Engineer: What is the target?

Analyst: An AcrR-family transcriptional regulator from Thiohalophilus sp., possibly just one domain of it.

Engineer: The target sequence is MNNKPNDNNRWRRRKESRPGEIIEAALELFVANGFNATRLEEVAKLAGVSKGTVYLYFDSKEDLFRAVVQQTIIPEIEKAEQRAAEFRGSQRELLTLLIQNWWNVVGKTRLAGIPKLMISEATNFPEVAEYYLDKVVNRVRKLIKNSILIGIEQGEFKSSDPIITTRLLVAPMLFAVIWEKSLAPFDSENYDLESYIQLHLSVFFDGISLNNV

The starting design, a 93-residue minibinder, is MDEPDAFEAIGDNYFEQIERNGSRLTLPNSGEVVEIDPLAYDDDDPGLLNIAEILFGDAYPGFDVDDPDQREMALFIVRALLRRMRRVRREAQ

Computed backbone of the complex, before any changes:
């Protein structure tokens, strides 16, 4: 109808903006309360919509979690994959860049709550855990493993099992995140997380670099 | 209330009913009860237009399934209602 102004445009704009508003509310509650304890009614309330409106866009809490990861973490992995593919320099430089970028985007932000909740709740939500392993963990491991393999091939790194070496690189970073999101508020001891990261990288690369003298 | 707001409000009422009564929906103006089998339809089923006509024909005065904008909004909501009915059934065992 020619005299019906902008109703279809408003519906389409609403369809475009509503998912993001609901996803943002879900992220807040998942990080603050965990996956199991978050109810879709609470997400709806925080987003300023009815529970019914949440169901227009998301079939379940699991579907909503996948959308949260797709909107927040997945784009950063894609950027990291492209950066690694285009990178020209040593593999030590690349791995340092990847670790520091992850820290800046995930580790020191509210997004650190996502890996923490996955570790604490994965066994109760296997479909969510499998999604996270497939779309996040395995992609990150592949990036790091490929860099380690290239470094070994080019003589930059000592020969080693790249699967074990990848885990050795990432485990202290992951544990720092878990600690900061769980026990750190109760801990009287303080330390500088940036210094922790730098020392870890120094020890790691000193341990795996080929000795050229 | 504009048309998209009205359609969302109608959808909200039916979603609330699904939480209480599963696939038995009471039409808001006539009071007629409709039982929908959500397993009988996938998202591309032409029968979804009949469901849209039943649910929105009662709830929205002047609903016109031949209006492309109204049809799009109604079908979007109907598909979501059926998905929710299927999930509620699975969770109820």

Where does it sit?

Analyst: On a mostly helical site, spanning a basic stretch around the target's W11 and a patch from S50 to S60. The binder meets it mainly through helices 1 and 3. Every structure and binding effect here is computed, not measured.

Engineer: The starting design is our reference. Do E to Y at position 8 and R to A at position 84 improve complementarity?

Analyst: No, predicted binding worsens sharply, and the candidate has no reliable placement. The binder's E8, in helix 1, forms salt bridges with the target's R14 and R18, while R84, in helix 3, hydrogen-bonds to the target's Y55. Tyrosine lacks the charge and alanine the reach, so either could be responsible.

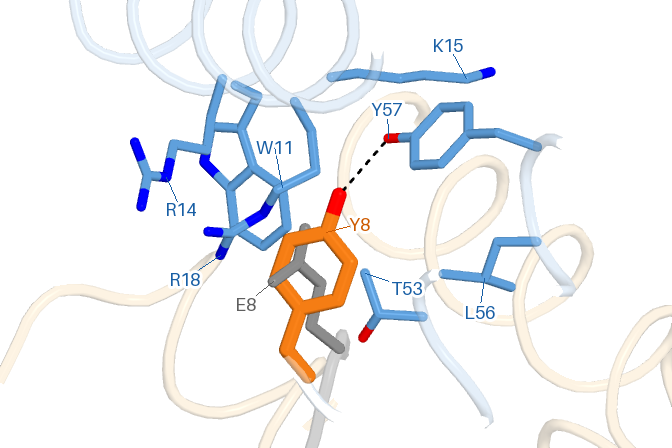
E to Y at position 8 near the target's W11, R14 and R18, with the old side chain gray, the new one orange and target residues blue. Only one of the repeated predictions is pictured each time, with dashes for its possible hydrogen bonds; the description keeps to bonds found in a majority of the models.

Engineer: Do E to A at position 72 and R to Y at position 83 reduce affinity?

Analyst: Yes, predicted affinity falls steeply, with no dependable binding mode. In the binder's helix 3, E72 pairs with the target's R12 and K15, and R83 with its D59. Both replacements remove a complementary charge, and their effects can't be separated.

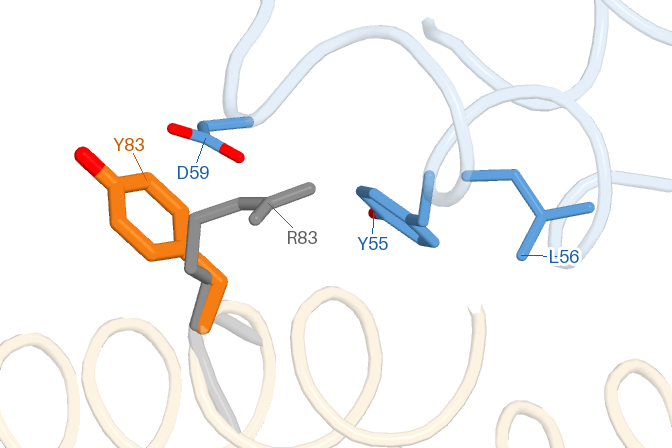
R to Y at position 83, overlaid on the reference pose beside the target's Y55, L56 and D59.

Engineer: Take D to E at position 5 with E to Y at position 8: stronger binder, weaker binder or no change?

Analyst: A much weaker binder in the prediction, with its position uncertain. The binder's D5, in helix 1, pairs with the target's R10 and R14, and glutamate keeps that charge. Tyrosine at 8, shared by two poor candidates, is the likelier cause, though it isn't tested alone.

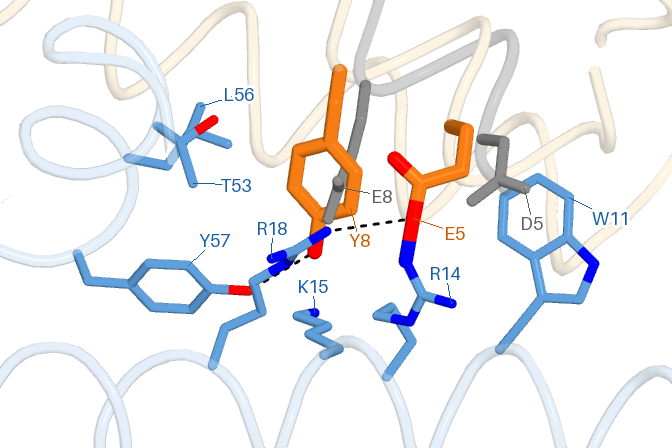
D to E at position 5 and E to Y at position 8, near the target's W11, R14 and R18.

Engineer: What's the verdict on M to F at position 73 with F to G at position 76?

Analyst: Unfavorable, with weaker predicted binding and no trustworthy arrangement. In the binder's helix 3, M73 rests against the target's W11, and F76 nestles among W11, K15, L56 and Y57. Glycine removes that ring and may loosen the helix, while phenylalanine at 73 could add crowding.

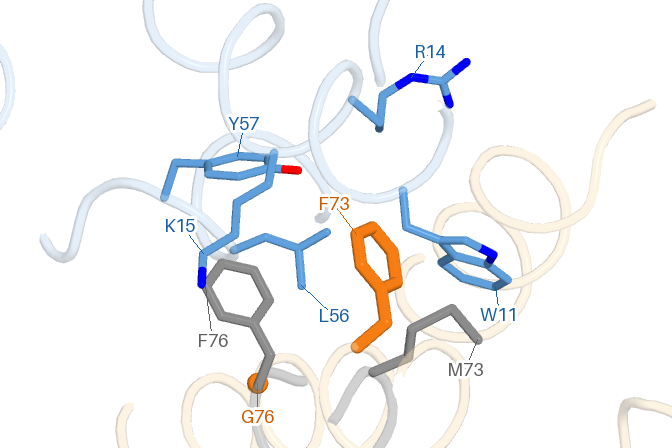
M to F at position 73 and F to G at position 76, beside the target's W11, K15, L56 and Y57.

Engineer: Do E to M at position 3 and R to H at position 87 improve the fit?

Analyst: Yes, predicted binding improves, and this candidate becomes the reference. The binder's E3, in helix 1, pairs with the target's K4 but lies near its D7. Methionine makes no lasting contact, giving up attraction and repulsion alike. In helix 3, H87 touches the target's S60 as arginine does. The binder's E19 also gains a salt bridge to the target's K51, and R84 a hydrogen bond to the target's D59 backbone. Neither replacement can take sole credit.

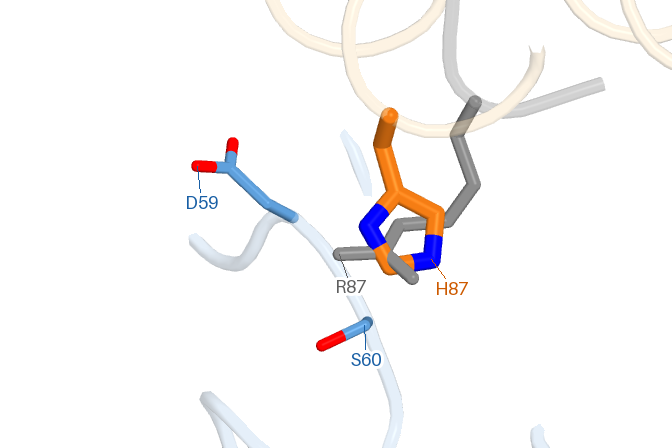
R to H at position 87, beside the target's D59 and S60.

Engineer: Do D to L at position 12 and M to L at position 73 lower affinity?

Analyst: Yes, the expected drop is large, and the complex is poorly defined. The binder's D12, in helix 1, hydrogen-bonds to the target's S50, which a leucine side chain cannot do. Leucine at 73 also changes the shape offered to the target's W11, so both may contribute.

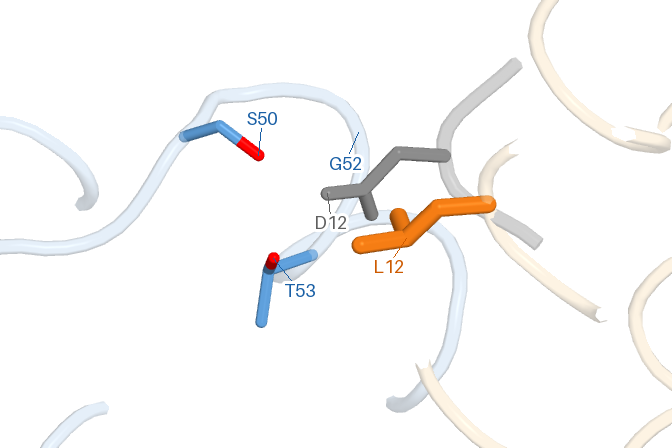
D to L at position 12, near the target's S50, G52 and T53.

Engineer: Which bin takes F to Q at position 76 with R to L at position 84: stronger, weaker or unchanged?

Analyst: Far weaker, as modelled, with no convincing docking. Glutamine puts a polar amide where the binder's F76 covers the target's W11 and L56. Leucine can't make R84's hydrogen bonds to the target's Y55 and D59 backbone. Either loss could matter.

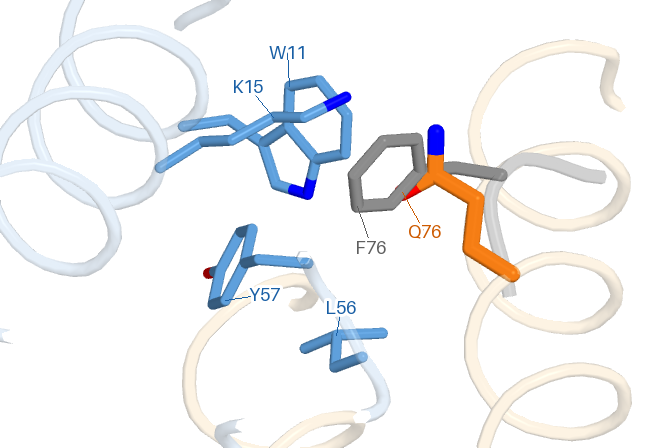
F to Q at position 76, among the target's W11, K15, L56 and Y57.

Engineer: And the verdict on M to L at position 73 alone?

Analyst: Unfavorable: predicted binding weakens. Leucine lies against the target's W11 just as methionine does, so the contacts don't explain it. The drop is smaller than when position 12 also changes, which suggests the binder's D12 contributes too.

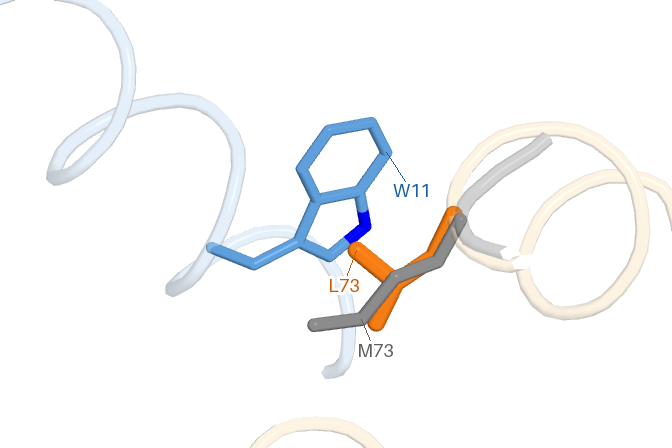
M to L at position 73, beside the target's W11.

Engineer: Does M to Q at position 73 improve complementarity?

Analyst: No, computed binding is far worse, and the binder's placement becomes doubtful. Glutamine is about as long as methionine but polar, so the contact with the target's W11 probably needs a nonpolar partner.

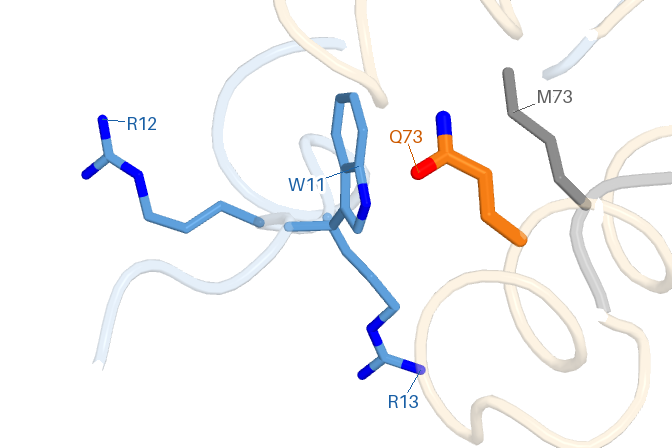
M to Q at position 73, near the target's W11, R12 and R13.

Engineer: Do F to L at position 76 and R to Q at position 84 cost affinity?

Analyst: Yes, a great deal in the prediction, which yields no credible complex. Leucine stays hydrophobic but lacks the flat ring that the binder's F76 sets among the target's W11, L56 and Y57. Glutamine can hydrogen-bond but may not reach R84's partners. These gentler replacements remain entangled, so neither is singled out.

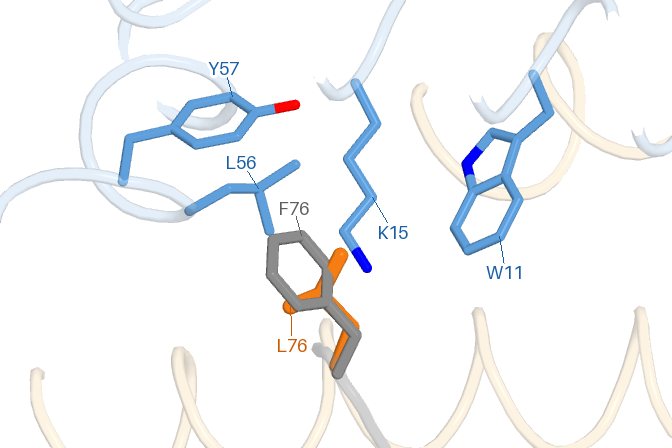
F to L at position 76, among the target's W11, K15, L56 and Y57.

Engineer: Sort L to E at position 39 with N to Q at position 50: stronger, weaker or no change?

Analyst: A stronger predicted binder, and the new reference. The binder's position 39 is in a loop and its position 50 in helix 2. Neither holds a contact with the target before or after, so the interface doesn't explain the gain. An effect on the binder's own fold is possible.

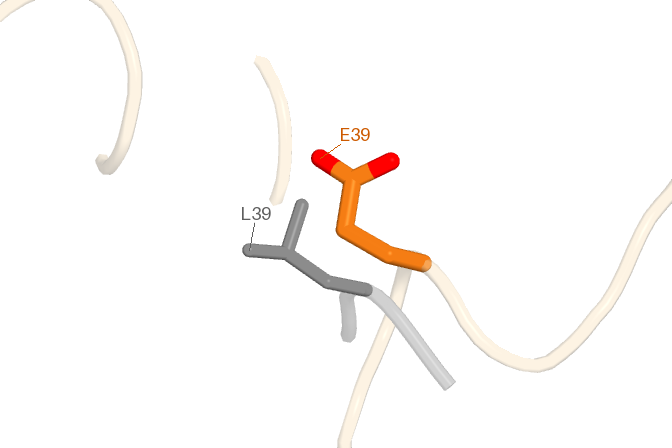
L to E at position 39, with no target residue close enough to draw.

Engineer: How does R to M at position 83 fare?

Analyst: Very unfavorably: predicted binding is much weaker, with no settled orientation. The binder's R83 forms a salt bridge with the target's D59 and a hydrogen bond to its L56 backbone. Methionine keeps much of the length but can make neither, pointing to the charged tip as what counts.

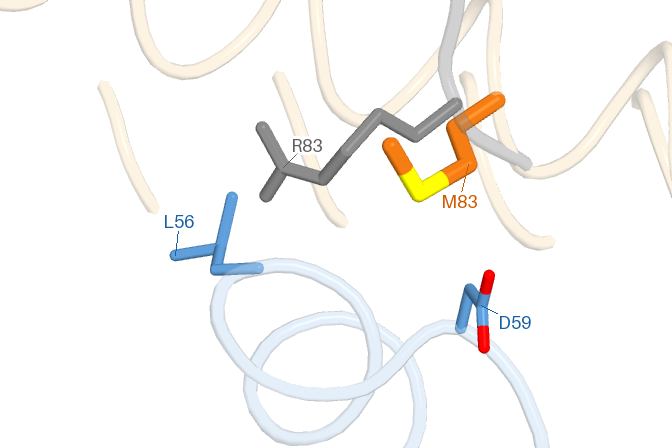
R to M at position 83, beside the target's L56 and D59.

Engineer: Do E to K at position 19 and R to H at position 83 make a better match?

Analyst: No, modelled binding worsens greatly, and the docking is uncertain. The binder's E19, in helix 1, pairs with the target's K51 and hydrogen-bonds to its Y55, so lysine would bring like charges together. Histidine at 83 is short and mostly neutral, probably a poor partner for the target's D59. Both could hurt.

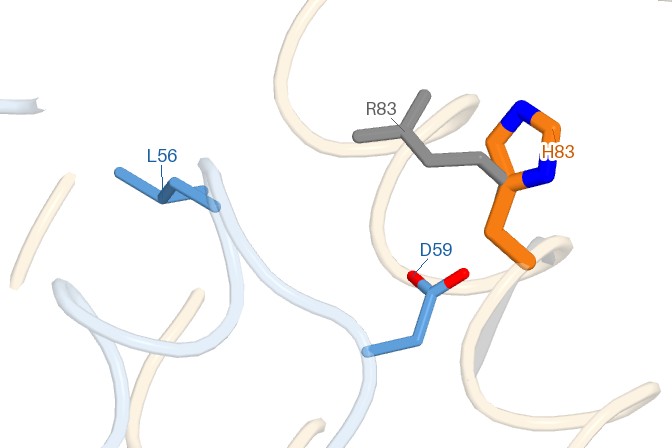
R to H at position 83, overlaid on the reference pose near the target's L56 and D59.

Engineer: Does M to V at position 73 reduce affinity?

Analyst: No, it raises predicted affinity, and this candidate becomes the reference. Valine keeps the contact with the target's W11. The binder's E8 gains a hydrogen bond to W11 and contact with the target's L56, and the binder's D69 backbone bonds to the target's N8, although E19 loses its bond to the target's Y55. Since leucine and glutamine both do worse than methionine, a compact nonpolar side chain may let the surfaces settle together.

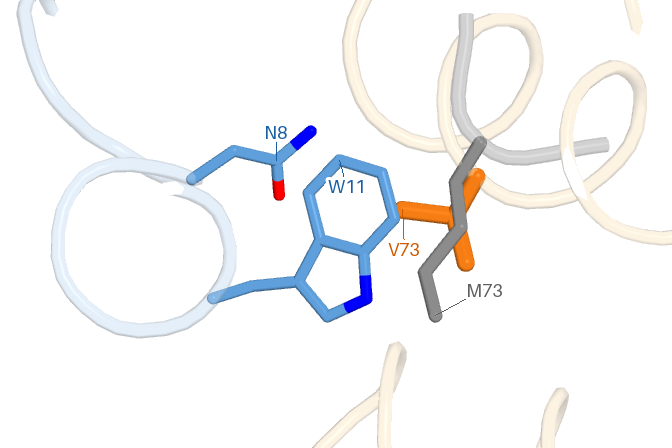
M to V at position 73, beside the target's N8 and W11.

Engineer: Is E to D at position 8 stronger, weaker or unchanged?

Analyst: Much weaker, by prediction. The binder's E8 reaches the target's R18, W11 and L56. Aspartate, one carbon shorter, loses the salt bridge and hydrogen bond and only grazes W11 and L56. The binder's E19 also loses its pairing with the target's K51. Charge apparently isn't enough without reach.

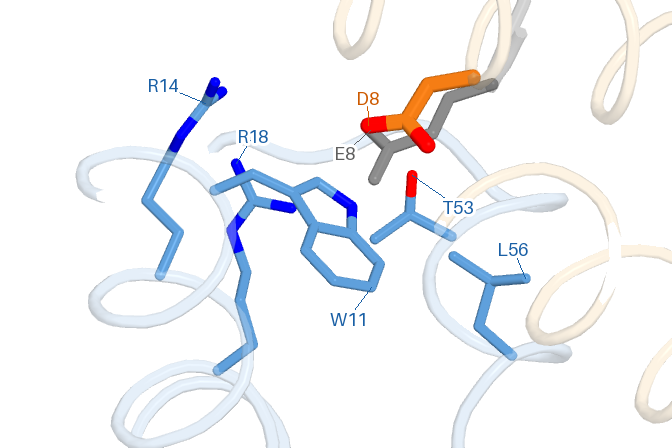
E to D at position 8, near the target's W11, R14, R18 and L56.

Engineer: What's the verdict on F to I at position 15?

Analyst: Unfavorable, with far weaker predicted binding. The binder's F15, in helix 1, covers the target's G52, Y55 and L56. Isoleucine keeps the first two but misses L56, and a new contact between the binder's D12 and the target's G52 doesn't compensate. The broad ring seems necessary to span this patch.

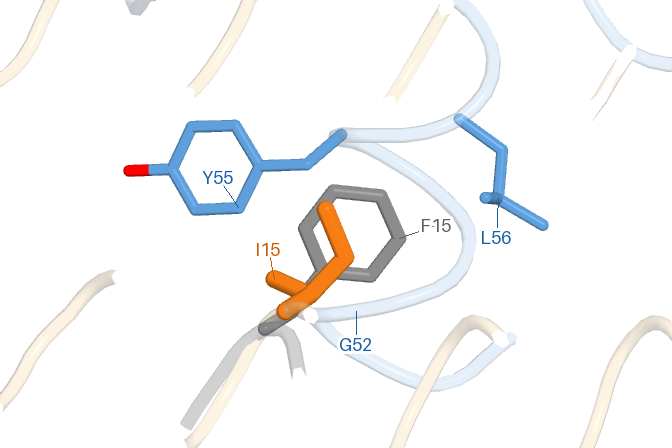
F to I at position 15, beside the target's G52, Y55 and L56.

Engineer: Which design is best overall?

Analyst: The reference carrying M3, E39, Q50, V73 and H87. It is predicted to bind far better than the start, with a confidently modelled interface.

Its sequence is MDMPDAFEAIGDNYFEQIERNGSRLTLPNSGEVVEIDPEAYDDDDPGLLQIAEILFGDAYPGFDVDDPDQREVALFIVRALLRRMRHVRREAQ

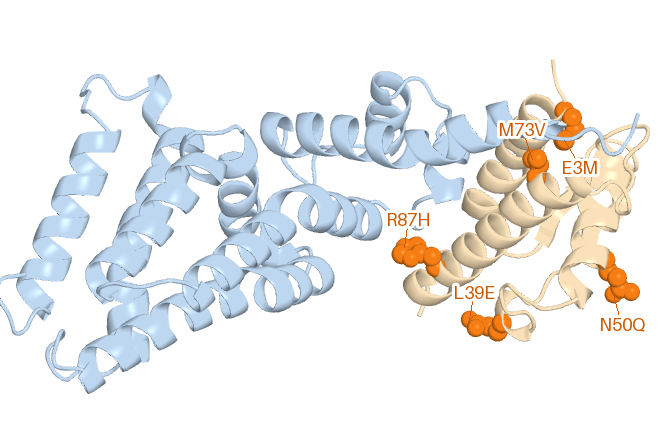
The whole final complex, with the target pale blue, the binder pale orange and side chains that differ from the start as orange spheres.

Engineer: So what does this target want from a binder?

Analyst: The predictions favor a nonpolar center over the target's W11 and L56, made from the binder's F15, V73, F76, I77 and A80. Around it they favor matched charges, especially glutamate at 8 for the target's R18 and arginine at 83 for its D59. The binder's D5, D12, E19, E72 and R84 complete the polar rim, though they, like F76, are only changed in pairs, and I77 and A80 are untested. Avoid shortening the acid at 8, removing the ring at 15, losing the charge at 83, or putting leucine or glutamine at 73.